# A nanobody interface on a Bradyrhizobium multiubiquitin domain

The binder covers a surface where the target's strands meet a helix and the loop that follows it. Acidic and polar side chains lie here beside small hydrophobic patches. The target is a multiubiquitin domain-containing protein from Bradyrhizobium, possibly a single domain of it, and the binder is a nanobody (VHH) of 124 residues. All structures and effects on binding are computed, so they are plausible estimates rather than measurements.

Target sequence: MANDKEKEVKIVVNGTEHPVAKGTLTFDELTQIAFPGHPTDPNIVFSVTYDKAAQKPDHGSLLPGQEVEVKNHTVFDVTQTNRS

Starting nanobody: QVQLVESGGSLVQPGGSLRLSCAASGRTNSLLVMGWFRQAPGKEREFVAAIRLLTGRTNYADSAKGRFTLSRDNTKNTVYLQMNSLKPDDTAVYYCAASTLVLLSGSAENYEYWGQGTQVTVSS

Numbering is sequential along each chain and follows no antibody scheme. Every replacement is in the nanobody, and each mutant is compared with the parent, the best design up to that point.

All three binding loops take part at the outset. In CDR1, Asn29 hydrogen-bonds to the target's Gln32, Gly37 and His38, and Leu32 rests against Gln32. From CDR2, Arg52 and Leu54 converge on the target's Glu29. In CDR3, Val102 and Leu103 lie along the target strand carrying Pro19, Val20 and Ala21.

## The helix face and its neighboring strands

With L54Q/L103Y, predicted binding goes down. In the parent, Leu54 lies against the target's Asp28 and Glu29, and Leu103 against its Glu8, Pro19 and Val20. The mutant cannot be placed reliably on the target. Glutamine is more polar than leucine and tyrosine bulkier, so either might disturb the fit.

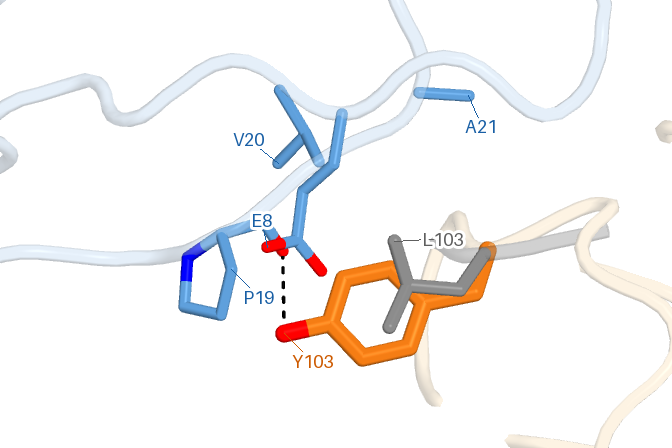
L103Y near the target's Glu8, Pro19, Val20 and Ala21, with the old side chain gray, the new one orange and target residues blue. Dashes in these pictures mark polar contacts in a single prediction; the text counts only contacts that most of the models share.

As a variant of the parent, L32A/R57S is predicted to be a weaker binder. Alanine removes most of the side chain that meets the target's Gln32, while serine replaces a CDR2 arginine that only grazes the target's Thr24. No dependable arrangement emerges, and the cost could come from lost packing, lost positive charge near an acidic surface, or both.

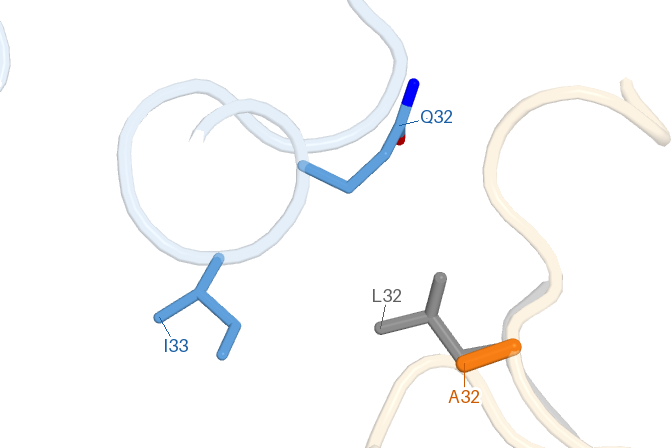
L32A beside the target's Gln32 and Ile33.

The computed effect of L32F/L54F on binding is roughly neutral. Both rings reach further than the leucines: Phe32 adds the target's Glu29 and Ile33, and Phe54 adds its Gln32. However, the binder's Asn29 loses its hydrogen bond to Gly37, and its Leu103 leaves Pro19. The helix apparently accommodates the rings, but gains there may be offset elsewhere.

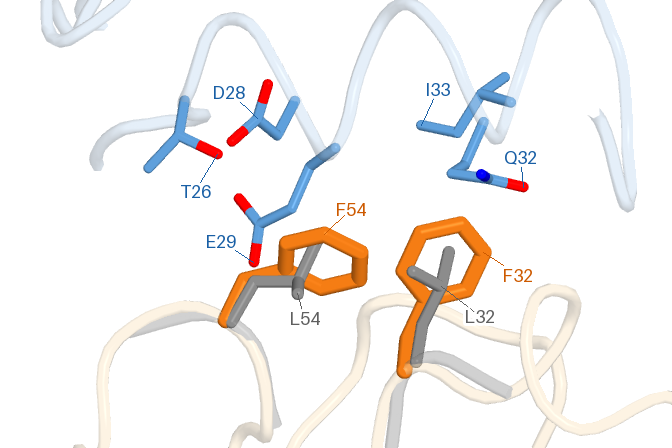
L32F and L54F with the target's Thr26, Asp28, Glu29, Gln32 and Ile33.

With R52N/T55L, the modelled complex seems more loosely bound. The parent's Arg52 forms a salt bridge with the target's Glu29 and a hydrogen bond to the backbone of its Thr24, whereas Thr55, also in CDR2, only brushes Thr26 and Glu29. The mutant's placement is uncertain. Asparagine lacks arginine's charge and reach, a likely cause, although the added leucine may contribute.

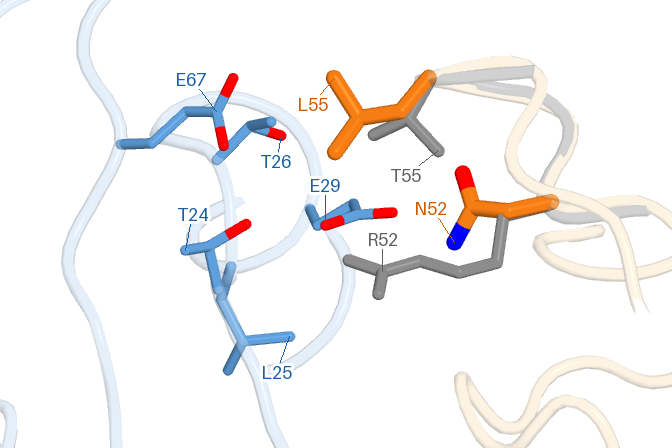
R52N and T55L laid onto the parent's pose, near the target's Thr24, Thr26, Glu29 and Glu67.

Predicted binding stays about level with L54V. The shorter valine keeps the target's Glu29 and exchanges Asp28 for Thr26, while the binder's Leu103 loses Pro19. Position 54 thus seems to tolerate some variation in hydrophobic shape. The starting design remains the parent.

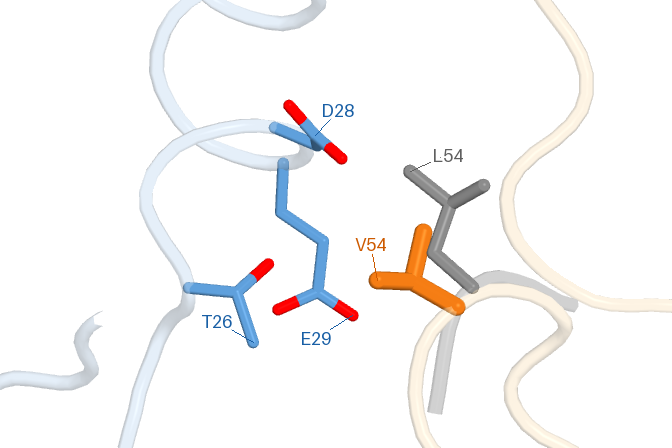
L54V beside the target's Thr26, Asp28 and Glu29.

## The interface rim and the CDR2 contacts

The mutant S30T/S105T is predicted to be a stronger binder and becomes the parent. In CDR1, Ser30 skims the target's Gln32 and Gly37, and threonine extends this light contact to Pro36. In CDR3, Ser105 has no stable partner, but Thr105 settles against the target's Asp4. Each threonine retains a hydroxyl and adds a methyl group, which may improve packing or restrain its loop. Their separate contributions are unknown.

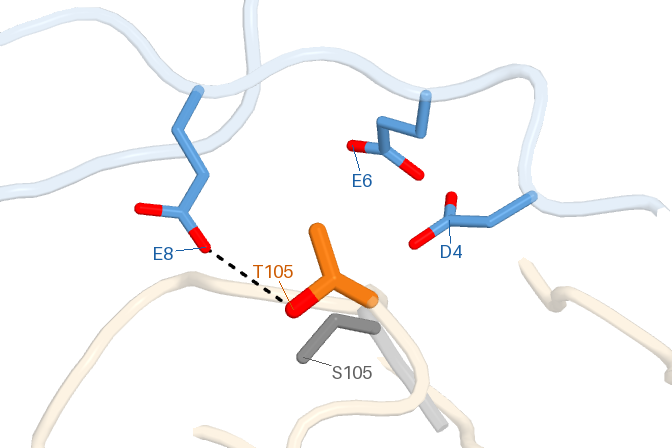
S105T near the target's Asp4, Glu6 and Glu8.

For R52E/T105S, the computed effect is strongly unfavorable. Glutamate puts a negative charge where arginine paired with the target's Glu29, and serine removes the methyl group from the residue contacting its Asp4. No convincing complex results. Charge repulsion is the natural inference, though the reversion at 105 may add to the loss.

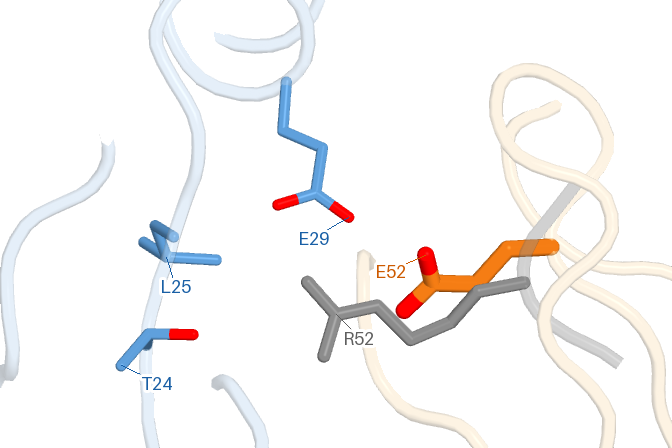
R52E with the target's Thr24, Leu25 and Glu29.

The modelled complex also seems far more loosely bound with R52A/N110W, and its geometry is unresolved. Alanine can reproduce neither of Arg52's interactions with the target's Thr24 and Glu29. Tryptophan adds bulk at a CDR3 position that only grazed the target's Glu8. Losses with asparagine, glutamate and alanine at 52 suggest that arginine matters, although each came with a second replacement.

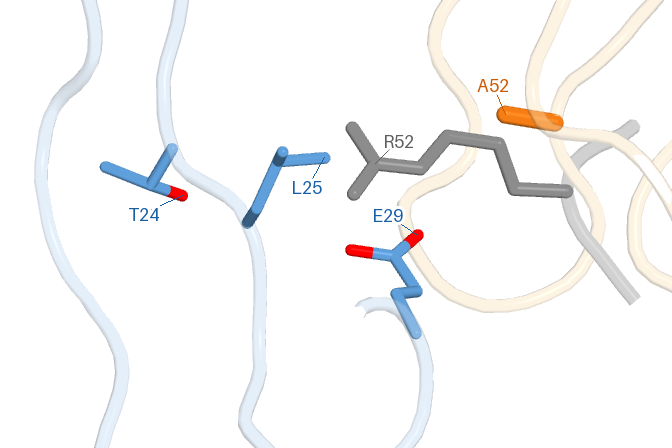
R52A with the target's Thr24, Leu25 and Glu29.

Binding is predicted to fall with T55G/S107L. Thr55 lies only lightly against the target's Thr26 and Glu29, and Ser107 in CDR3 has no lasting contact, yet the mutant finds no reliable position. The contacts do not explain this result. Glycine might loosen CDR2, or leucine might alter the conformation of CDR3.

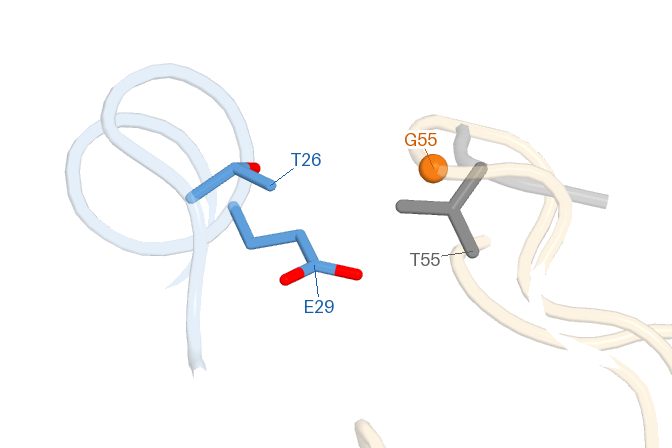
T55G near the target's Thr26 and Glu29.

L54F/R57P is expected to bind much more weakly and yields no trustworthy arrangement. In this parent, Leu54 still meets the target's Asp28 and Glu29, while Arg57 hydrogen-bonds to its Thr24 and forms a salt bridge with its Glu67. Proline can do neither and also constrains the backbone. Since Phe54 was tolerated in another mutant, proline is the likelier cause.

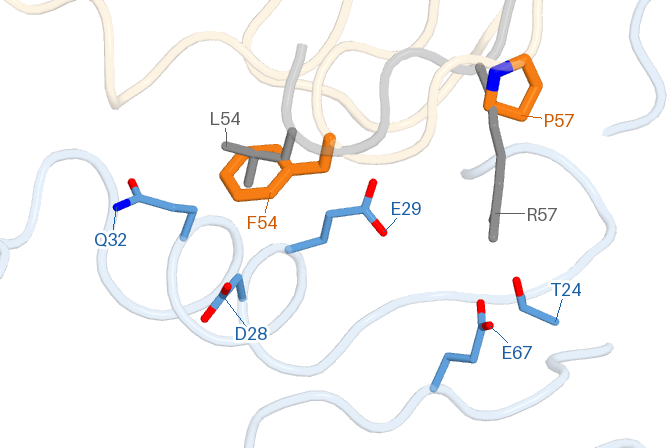
L54F and R57P with the target's Thr24, Asp28, Glu29, Gln32 and Glu67.

## CDR3 along the strand and CDR1 beside the helix

The computed effect of T58A/L101K is strongly favorable, and both replacements are carried forward. Position 58 in CDR2 has no stable target contact before or after, and Lys101 in CDR3 grazes the target's Pro19 just as leucine did. The binder's Val102 even loses contact with Ile33, so the contacts do not account for the gain. Lysine may complement the acidic surface at a distance, or alanine may affect the loop's shape.

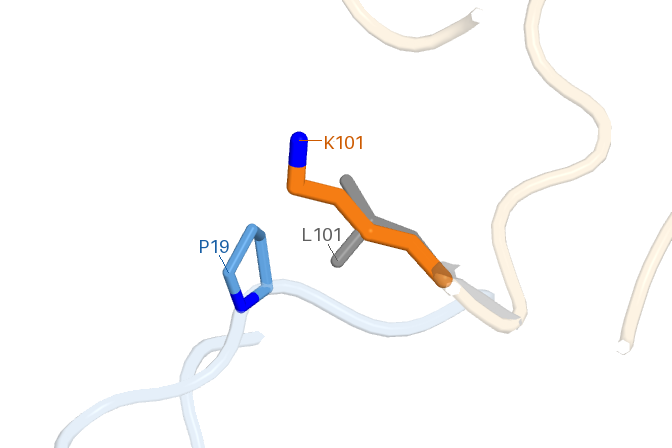
L101K beside the target's Pro19.

With L32Y/L54V, the modelled complex seems much more loosely bound. The leucines being replaced rest on the target's helix at Gln32, Asp28 and Glu29, and the mutant has no well-defined position. Val54 alone was neutral in the starting design, which casts suspicion on Tyr32. Its hydroxyl may be awkward where phenylalanine fitted, but the parent and the accompanying replacement also differ.

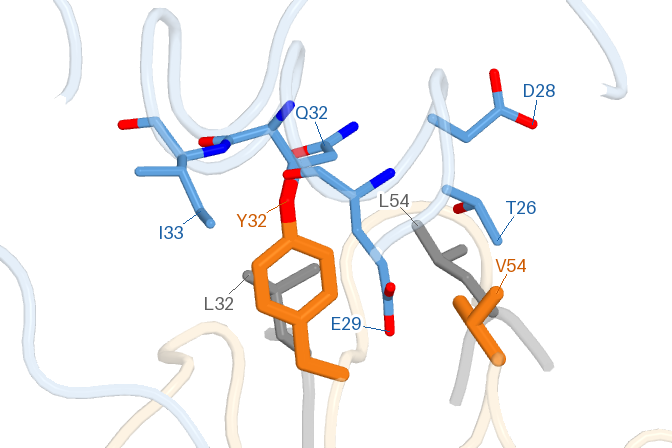
L32Y and L54V with the target's Thr26, Asp28, Glu29, Gln32 and Ile33.

Predicted binding drops with the double reversion T30S/T105S. The parent's Thr30 sits against the target's Pro36, whereas serine only skims Gln32 and Gly37. Neither residue at 105 holds a steady contact in this background. The threonine pair is again favored, and methyl packing against proline is a plausible reason, although position 30 is not tested alone.

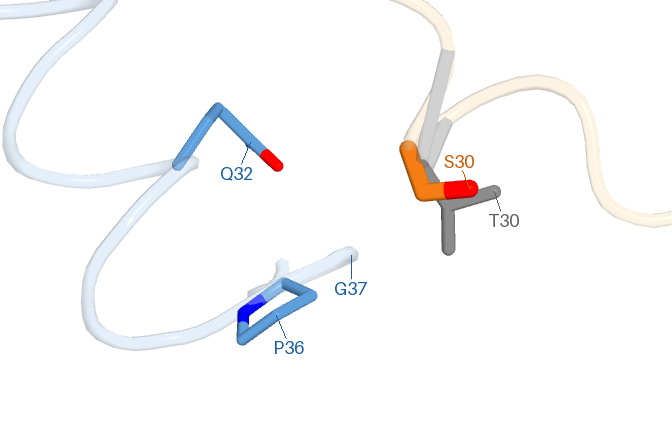
T30S near the target's Gln32, Pro36 and Gly37.

N110Y is predicted to bind about as well as the parent. Where asparagine grazed the target's Glu8, tyrosine hydrogen-bonds to it and lies against Pro19. The binder's Leu54, Val102 and Leu103 pick up Gln32, Pro19 and Glu29, respectively. However, Val102 gives up its backbone hydrogen bond with the target's Ala21 and its packing against Leu25 and Glu29. CDR3 appears to trade old interactions for new ones, and the replacement is not kept.

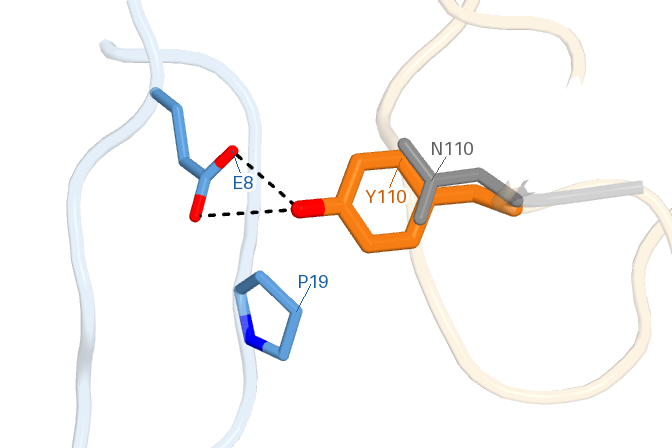
N110Y with the target's Glu8 and Pro19.

For L32R/L103G, the computed effect is markedly unfavorable, with no credible placement on the target. Arginine introduces a long, charged side chain where leucine met the target's Gln32. Glycine removes the side chain covering its Pro19 and Val20 and makes CDR3 more flexible. Either could be responsible, but added positive charge evidently does not guarantee a gain on this acidic surface.

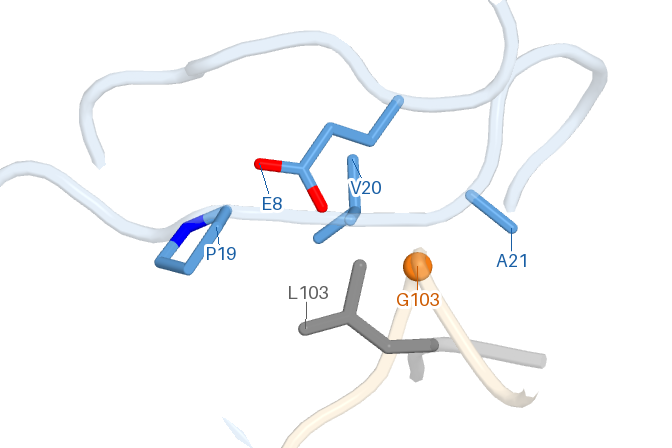
L103G laid onto the parent's pose, near the target's Glu8, Pro19, Val20 and Ala21.

With T30I, the modelled complex seems about as tightly bound as before. Threonine's packing against the target's Pro36 gives way to glancing contacts with Pro36 and Gly37, and the binder's Asp62 comes close to the target's like-charged Asp4. The hydroxyl at 30 therefore seems dispensable, but greater hydrophobicity brings no advantage, and Thr30 stays.

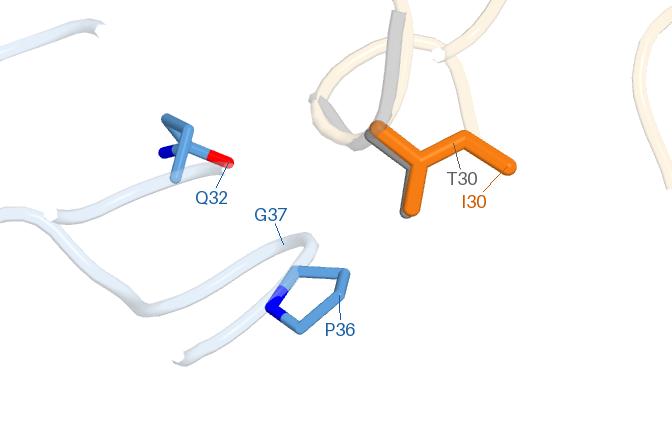
T30I near the target's Gln32, Pro36 and Gly37.

Predicted binding rises sharply with V102I, which becomes the parent. Like valine, isoleucine at this CDR3 position forms a backbone-to-backbone hydrogen bond with the target's Ala21 and lies against its Leu25 and Glu29. The gain belongs to this single replacement, although the contact partners are unchanged. The extra carbon probably fills the space between strand and helix more completely while preserving the branched shape that suits an extended backbone.

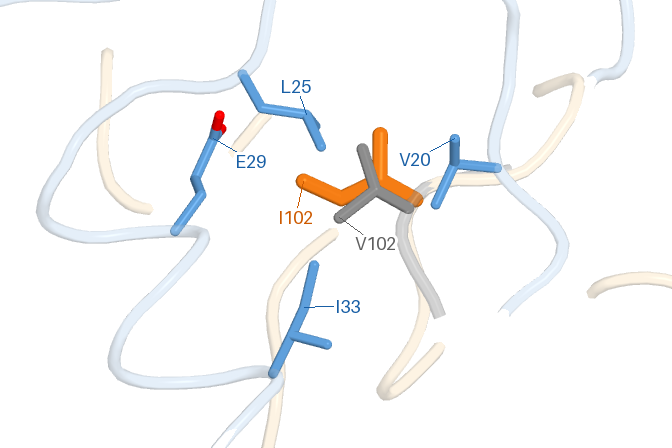
V102I among the target's Val20, Leu25, Glu29 and Ile33.

L32I/S107L is expected to be a weaker binder than the parent. Ile32 keeps the target's Gln32 and adds Glu29, while Leu107 loses serine's faint contact with its Asp4. The binder's Asn29 also gains a backbone hydrogen bond to Gln32, and its Leu104 reaches Glu8. These additions do not explain the decline. Leu107 occurs in both mutants altered at that position and both fare worse, but isoleucine's different branching could also be at fault.

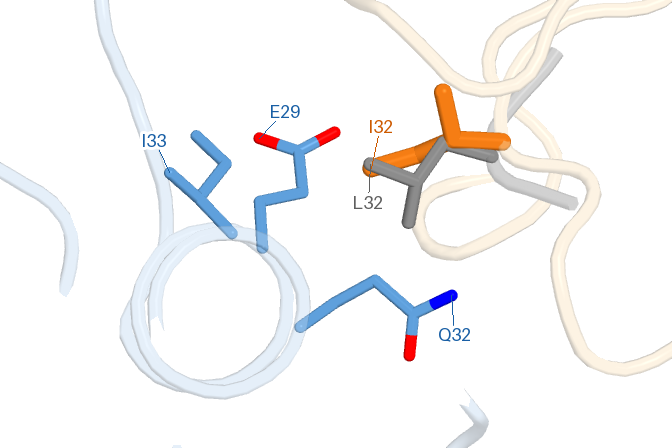
L32I with the target's Glu29, Gln32 and Ile33.

## The assembled interface

The best design overall is S30T/T58A/L101K/V102I/S105T. It is predicted to bind far better than the starting nanobody, and its interface is modelled with confidence.

Final sequence: QVQLVESGGSLVQPGGSLRLSCAASGRTNTLLVMGWFRQAPGKEREFVAAIRLLTGRANYADSAKGRFTLSRDNTKNTVYLQMNSLKPDDTAVYYCAASTKILLTGSAENYEYWGQGTQVTVSS

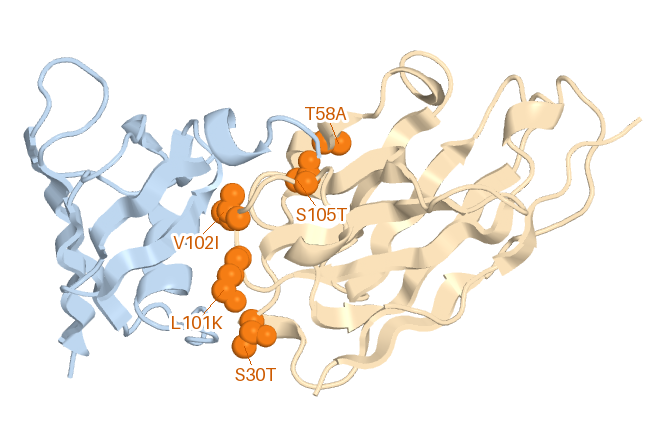
The final complex, with the target pale blue, the binder pale orange and side chains that differ from the start as orange spheres.

The predictions favor a binder that combines close hydrophobic packing with well-placed positive charges. In CDR3, isoleucine is preferred to valine at 102, where the backbone pairs with the target's Ala21 and the side chain meets Leu25 and Glu29. Beside it, Leu103 covers the target's Pro19, and Leu104 lies against its Asp4, Lys7 and Ala21. In CDR2, long cationic side chains appear best at 52 and 57, where arginines pair with the target's Glu29 and Glu67.

Along the target's helix, the binder's positions 32 and 54 are well served by leucine. Valine at 54, or phenylalanine at both, is tolerated without gain. The binder's Asn29 holds the following loop through a hydrogen bond to the target's Gly37 backbone. At the periphery, Thr30 with Thr105 and Ala58 with Lys101 are favored as pairs, with the credit within each unresolved.

The predictions argue most consistently against removing Arg52 or Arg57. They also discourage glycine or tyrosine at 103, glutamine at 54, leucine or glycine at 55, leucine at 107, and alanine, arginine, tyrosine or isoleucine at 32, although all these warnings rest on double mutants. Added contacts alone are a poor guide on this surface, especially when they displace the backbone pairing with the target's Ala21.